Interviewer: A helix phenylalanine lies beside a strand of our target, an N-acetylneuraminic acid synthase N-terminal domain-containing protein.

The target sequence is: MEAFSPVCHKAASASLTDEALLRKLNSTGRPVILSTGMSTLAEICHAVSLIEPSRLLIAHSTSSYLCAPDELNLQMIDTLRREFDVPIGYSGHEVGLQTTVAAVALGASFIERHITLDRALWGSDQAASVEPQGFIRLVRDIRIVEKAMGDGIKRVYDSEVPVRNKLRRKPNAWA

The starting 77-residue minibinder is: MSEQEKAMKKIEELHKQGEEFLLRKFKKDENGNLVLIEIIGEIPRSEKAFELLKYIVIQAFEDDYYYEIVSDESLLN

Here is the predicted structure of the unmutated complex.
Amino acid sequence: MEAFSPVCHKAASASLTDEALLRKLNSTGRPVILSTGMSTLAEICHAVSLIEPSRLLIAHSTSSYLCAPDELNLQMIDTLRREFDVPIGYSGHEVGLQTTVAAVALGASFIERHITLDRALWGSDQAASVEPQGFIRLVRDIRIVEKAMGDGIKRVYDSEVPVRNKLRRKPNAWA
Amino acid sequence: MSEQEKAMKKIEELHKQGEEFLLRKFKKDENGNLVLIEIIGEIPRSEKAFELLKYIVIQAFEDDYYYEIVSDESLLN
Repeated sequence: MEAFSPVCHKAASASLTDEALLRKLNSTGRPVILSTGMSTLAEICHAVSLIEPSRLLIAHSTSSYLCAPDELNLQMIDTLRREFDVPIGYSGHEVGLQTTVAAVALGASFIERHITLDRALWGSDQAASVEPQGFIRLVRDIRIVEKAMGDGIKRVYDSEVPVRNKLRRKPNAWA
Repeated sequence: MSEQEKAMKKIEELHKQGEEFLLRKFKKDENGNLVLIEIIGEIPRSEKAFELLKYIVIQAFEDDYYYEIVSDESLLN
């Protein structure tokens, strides 16, 4: 069977500081995903400088296995979005999915999670991997949050007007 | 049709149907058999992210792994 040719390059967190590799990946002209685990902001900035911005994605990640909630630092998603004008995603390694939905609300442009179908691969302990039904629910929840985020412009929706007509104690005098 | 063309058509068809694509990651064992070691879900949230991520098929430069693209609906079986 013929193997697929690489079409998009993902630089793992361990490779983020490998300048020769990153320059080689950039020279292919193909998209590059930079994972940012185990890396300082200065290291991230340098790696980003080596890749054409129109082909770059950055994933916020914490590289500890079974990452503790207080090490996730989800606000880095916003920090990276302010620093770089490229898609910023979240690659989660923690138990649970509420934090991944929170990353969406914080502006992550893509989500990456690992799924397991084979309990023998994760031994006697439940690992940080997402079970199949959990991933399906995650996708559903993400799409609901996408609809709910809105645009931040305050409105009176049509569905509120009958309630307002019935309950508003003092009519608006500014109209 | 090349394997790349089949993979791209699959990803585009899944996107059109509102399904997410999954990457099934394999490694060869000592006997040459492919062993599934990982499934990775990529969920793009913008058209720009989707257009770039649909090219994430195989990372042949850095490892000795093999990949297959399937629908997230495959998790229902």

How do they meet?

Designer: The binder's second strand pairs with target Ile111 through Ile115, and several side chains surround that phenylalanine, Phe135. All structures and binding effects here are computed, not measured.

Interviewer: Is binding enhanced by E42I with F61E? Strand residue Glu42 lies against target Glu112, and helix residue Phe61 against target Lys24, Leu25 and Thr28.

Designer: No, it is predicted to be essentially unaltered, so the start stays. Ile42 removes a charge repulsion, but Glu61 loses the ring's contacts and the pose shifts. The effects may cancel.

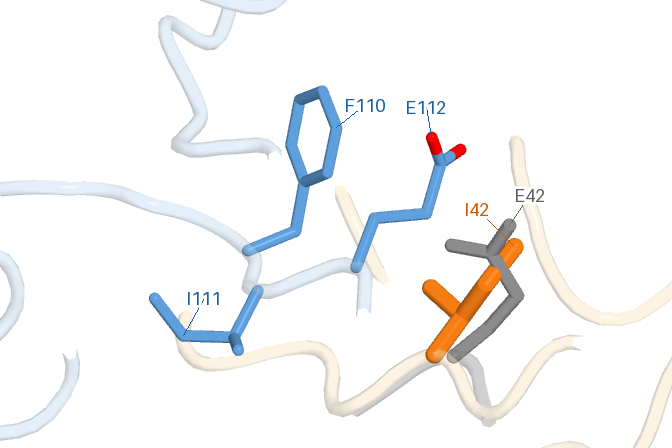
E42I, old side chain gray and new orange, with target Phe110, Ile111 and Glu112 in blue. Each close-up shows one of several predicted models, with close polar atoms joined by dashes; the discussion ignores those that don't recur across predictions.

Interviewer: Would it bind better or worse with E42F and Q59W? Gln59, in the binder's second helix, grazes target Lys10.

Designer: Better, by prediction, and both carry forward. Phe42 rests on target Glu112, while Trp59 and binder Glu62 engage target Arg30. Relieved repulsion may help, but neither substitution is isolated.

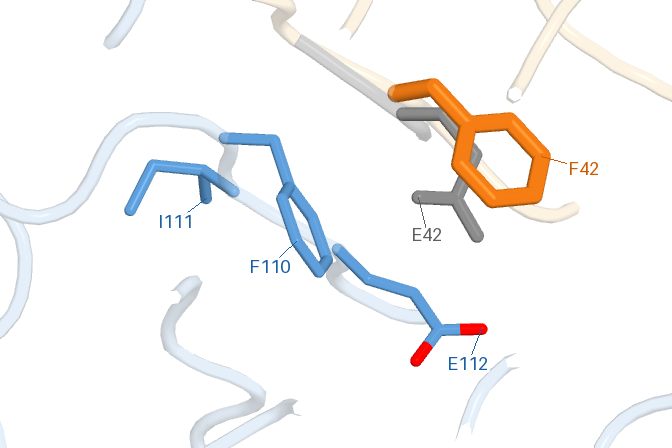
E42F beside target Phe110, Ile111 and Glu112.

Interviewer: Is W59E with A60D an improvement on the best design so far? Trp59 touches target Arg30, and Ala60 skims target Val7 and Cys8.

Designer: No, a predicted step backward. Glu59 meets target His9, Asp60 has no stable partner, and binder Ile56 loses hydrophobic contacts as the pose moves. Two added acids may unsettle this helix.

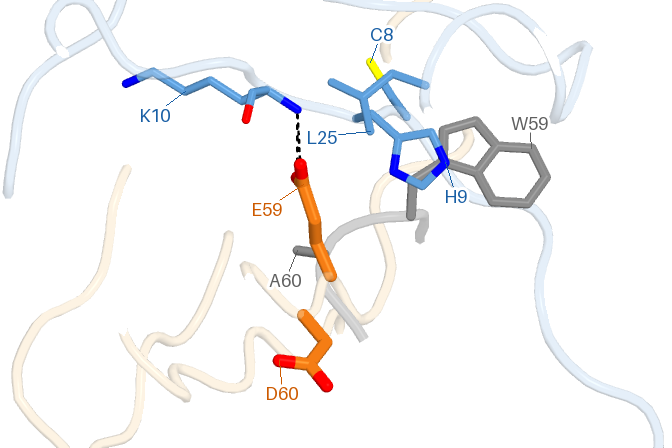
W59E and A60D near target Cys8, His9 and Lys10, with the old binder overlaid on the new pose.

Interviewer: Do F42N and D72F enhance binding? Phe42 covers target Glu112, and Asp72, in the third helix, meets target Phe135.

Designer: No, modelled binding is greatly diminished. Phe72 reaches target Phe135 and Val139, but Asn42 hardly contacts anything. Lost packing along the strand may be responsible.

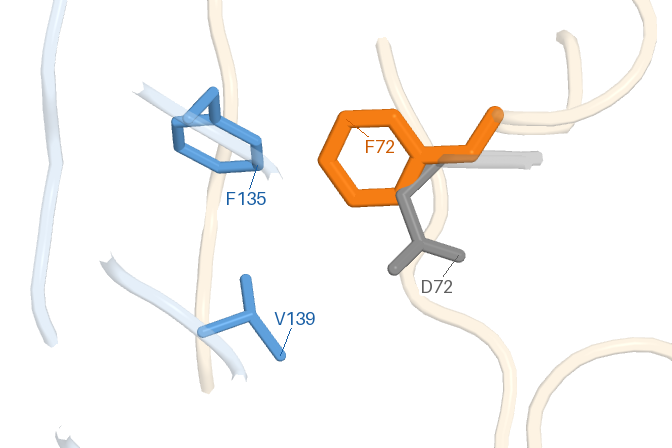
D72F with target Phe135 and Val139.

Interviewer: Better or worse after L23G? This first-strand leucine only brushes target Val7.

Designer: Far worse, the prediction says. The pose shifts, and binder Leu22 loses target Ile115 and Phe135. Leu23 probably supports the binder's fold, which flexible glycine would loosen.

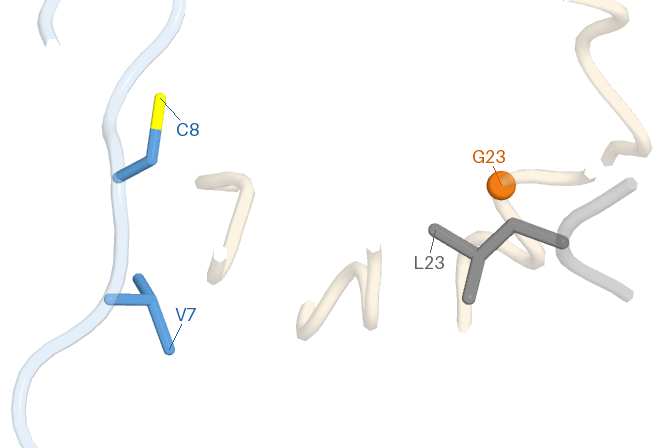
L23G near target Val7 and Cys8.

Interviewer: Are I39A and I43D an improvement? On the pairing strand, Ile39 touches target Ile115 and Leu117, while Ile43 sits among target Ile111, Phe135, Leu138, Val139 and Ile142.

Designer: No, a computed step backward. Both backbone hydrogen bonds survive, and Asp43 forms a salt bridge with target Arg143. That apparently cannot repay the lost hydrophobic packing.

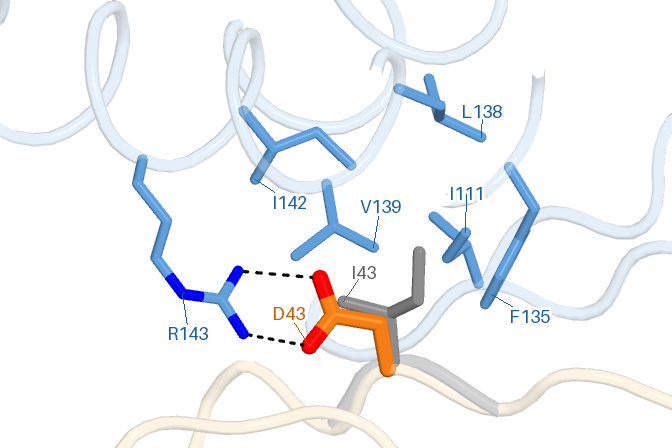
I43D among target Ile111, Phe135, Val139 and Arg143.

Interviewer: Is binding enhanced by the loop substitutions E19K and R45K? Glu19 has no lasting contact. Arg45 touches target Val104 and Ser109, bonds to Ala108 and pairs with Glu146.

Designer: Yes, predicted binding is enhanced, and both are kept. Lys45 preserves the Glu146 salt bridge, and Lys19 just reaches target Arg143. Both lysines are near that positive charge, so the contacts don't readily explain the gain.

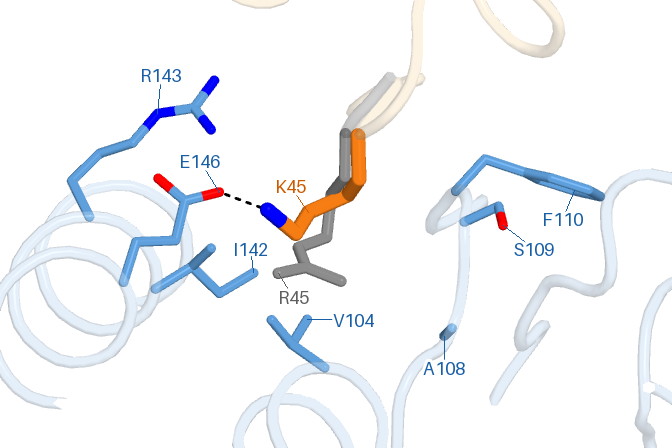
R45K with target Val104, Ser109, Arg143 and Glu146.

Interviewer: Would L36I with D63A bind better or worse? Strand residue Leu36 grazes target Leu117, and loop residue Asp63 grazes target Pro6.

Designer: Worse, as modelled. Ile36 still skims Leu117, and Ala63 brushes target Phe4. Two contacts disappear elsewhere, but the cause is unclear.

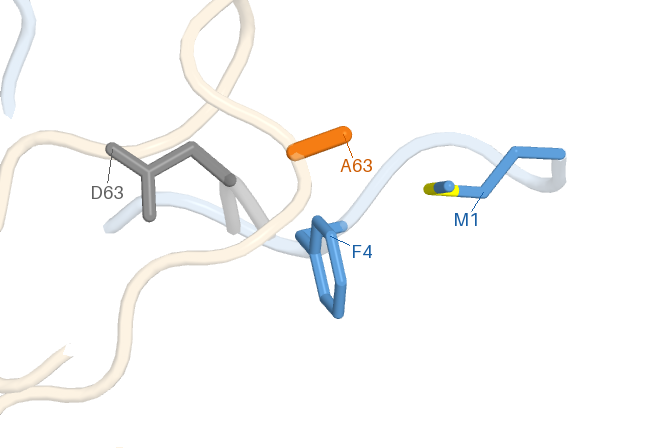
D63A near target Met1 and Phe4, with the old binder overlaid on the new pose.

Interviewer: Is E20P an improvement? This loop glutamate touches target Phe135 and Val139 and forms a salt bridge with Arg143.

Designer: Yes, a predicted improvement, and it is retained. Pro20 keeps the packing without the salt bridge, while the backbone of binder Gly18 bonds to Arg143. Proline may hold the loop in a suitable shape.

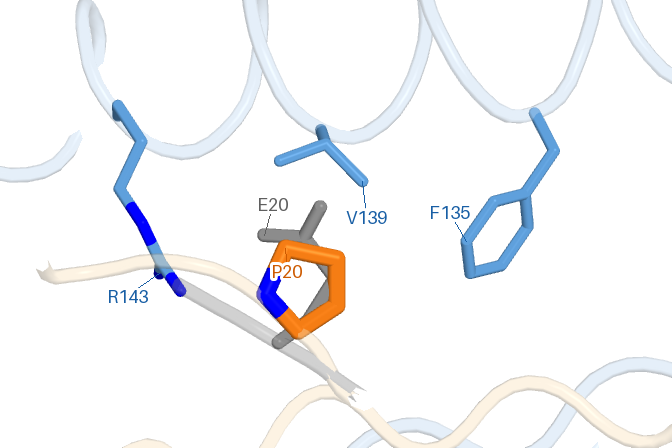
E20P with target Phe135, Val139 and Arg143.

Interviewer: Does I39N enhance binding, where isoleucine lies on target Ile115 and Leu117?

Designer: No, computed binding is essentially unaltered, so Ile39 stays. Asn39 loses Leu117 but keeps its packing and backbone bond with Ile115, which may matter more.

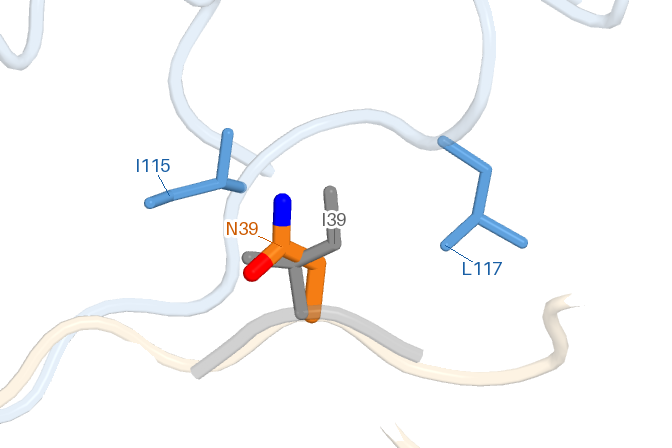
I39N beside target Ile115 and Leu117.

Interviewer: Better or worse with E38N and F42H? Strand residue Glu38 lies against and hydrogen-bonds to target His114, while Phe42 covers target Glu112.

Designer: Worse, by prediction. Asn38 keeps only the hydrogen bond, and His42 still meets Glu112. Either the shorter side chain or the more polar ring could be responsible.

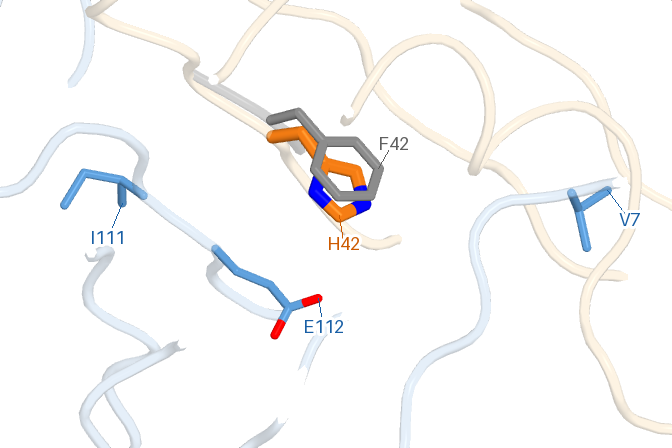
F42H with target Val7, Ile111 and Glu112.

Interviewer: Do K19R and L75Y improve on the best design so far? Lys19 skims target Arg143, and third-helix Leu75 nestles against target Ile115, Pro132 and Phe135.

Designer: No, they are a modelled step backward. Arg19 remains peripheral. Tyr75 bonds to the Pro132 backbone but loses Phe135, perhaps because its ring fits poorly.

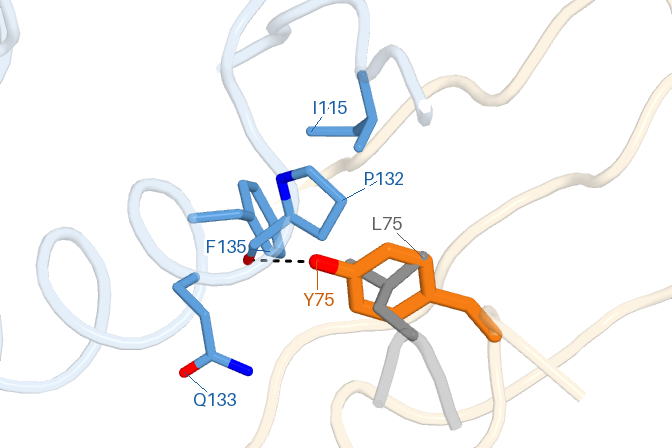
L75Y near target Ile115, Pro132 and Phe135, with the old binder overlaid on the new pose.

Interviewer: Is binding enhanced by L53R? This second-helix leucine contacts target Ile33, Leu57 and Phe110.

Designer: No, it is predicted to fall sharply. Arg53 gains a salt bridge with target Glu112 but leaves Phe110, and the pose changes. This hydrophobic patch probably accommodates charge badly.

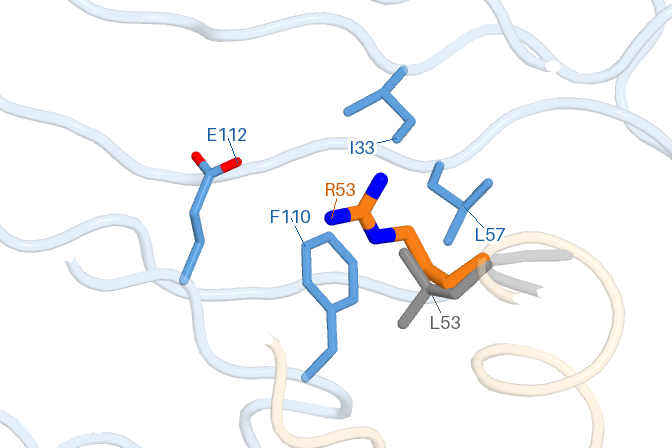
L53R among target Ile33, Leu57, Phe110 and Glu112.

Interviewer: Would I43K with L76F bind better or worse? Ile43 sits between target Ile111 and the Phe135 helix, and third-helix Leu76 touches target Gln133 and Ile136.

Designer: Far worse in the prediction, with no pose reliable enough to read contacts from. Burying charge at position 43 is a plausible cause, as with aspartate, though neither substitution appears alone.

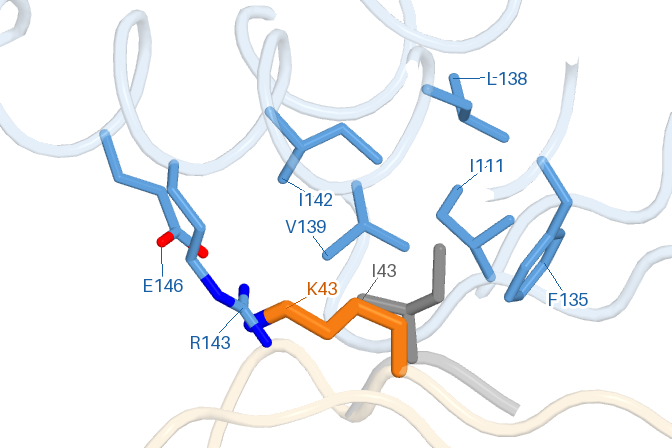
I43K overlaid on the earlier design's pose, near target Ile111, Phe135, Leu138 and Val139.

Interviewer: Is L22V an improvement? This first-strand leucine touches target Ile115 and Phe135.

Designer: No, it is predicted to be roughly equal, and Leu22 stays. Val22 keeps only Ile115, so reaching Phe135 from here seems dispensable.

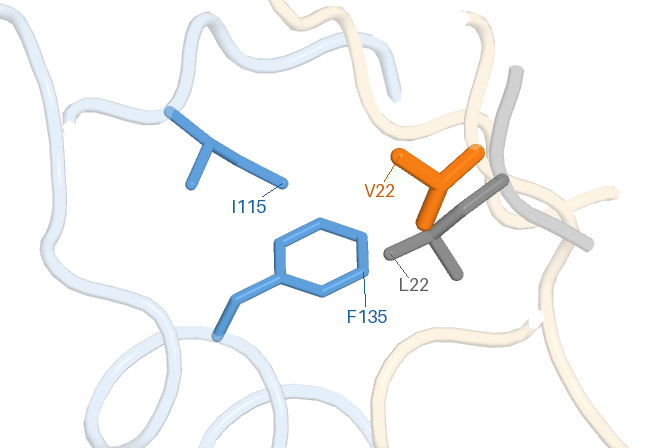
L22V with target Ile115 and Phe135.

Interviewer: Does F42R enhance binding, replacing the ring that lies on target Glu112?

Designer: No, computed binding is greatly diminished. Arg42 forms a salt bridge with Glu112 but approaches target Lys10, and the pose shifts. Repulsion and disturbed packing nearby may outweigh the new pair.

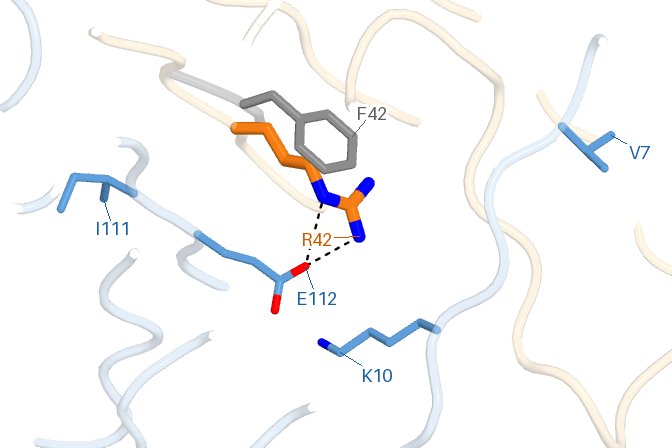
F42R near target Val7, Lys10, Ile111 and Glu112.

Interviewer: Better or worse after L75V, at the leucine touching target Ile115, Pro132 and Phe135?

Designer: Neither, binding is expected to be similar, so Leu75 stays. Val75 keeps only Pro132, but binder Asp72 and Leu76 find new contacts that may compensate.

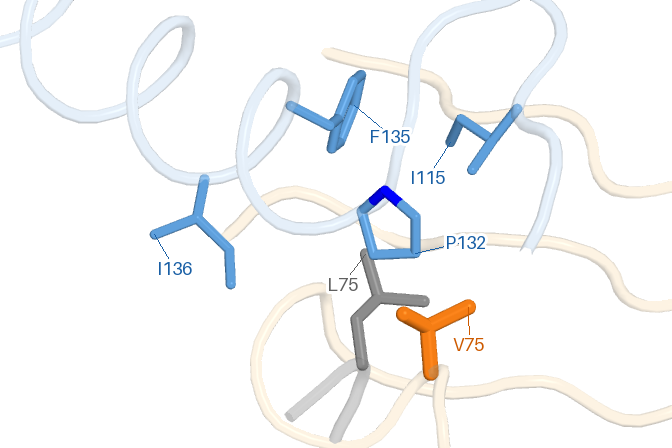
L75V with target Ile115, Pro132, Phe135 and Ile136.

Interviewer: Is W59Q an improvement? It restores glutamine where tryptophan leans on target Arg30.

Designer: Yes, a predicted improvement, and it is kept. Gln59 holds on to Arg30 and adds a hydrogen bond to target His9, which likely suits this polar edge. That hints that E42F drove the earlier paired gain.

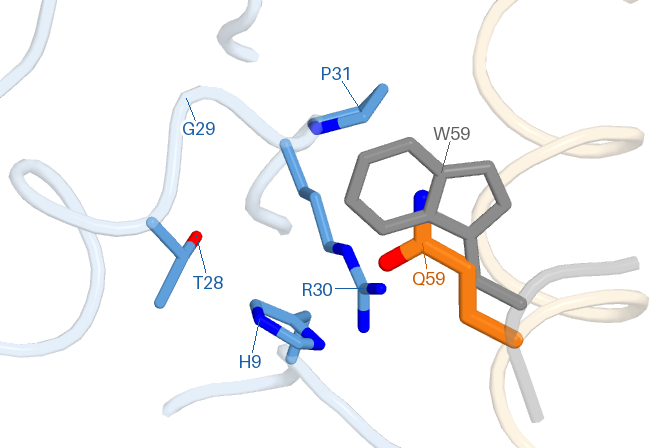
W59Q near target His9, Arg30 and Pro31.

Interviewer: Which design is best overall?

Designer: The one carrying E19K, E20P, E42F and R45K, predicted to bind far better than the start, with a confidently modelled interface.

Its sequence is: MSEQEKAMKKIEELHKQGKPFLLRKFKKDENGNLVLIEIIGFIPKSEKAFELLKYIVIQAFEDDYYYEIVSDESLLN

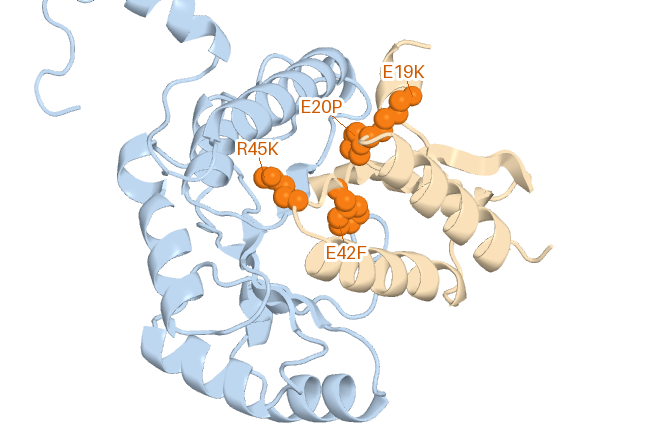
The final complex, target pale blue and binder pale orange, with side chains that differ from the start as orange spheres.

Interviewer: What does this target want from a binder?

Designer: The predictions favor a strand whose backbone at positions 39, 41 and 43 pairs with target Ile115, Arg113 and Ile111. Around it, they favor hydrophobic side chains: Ile43 toward target Phe135, Leu53 against target Leu57 and Phe110, and Phe42 over target Glu112. At the edges, they prefer Pro20 on target Val139, Lys45 by target Glu146 and Gln59 by target His9.

Binder positions 22 and 75 tolerate valine, and 39 tolerates asparagine. The predictions argue against glycine at 23 and charge at 42, 43 or 53, even where that charge gains a salt bridge.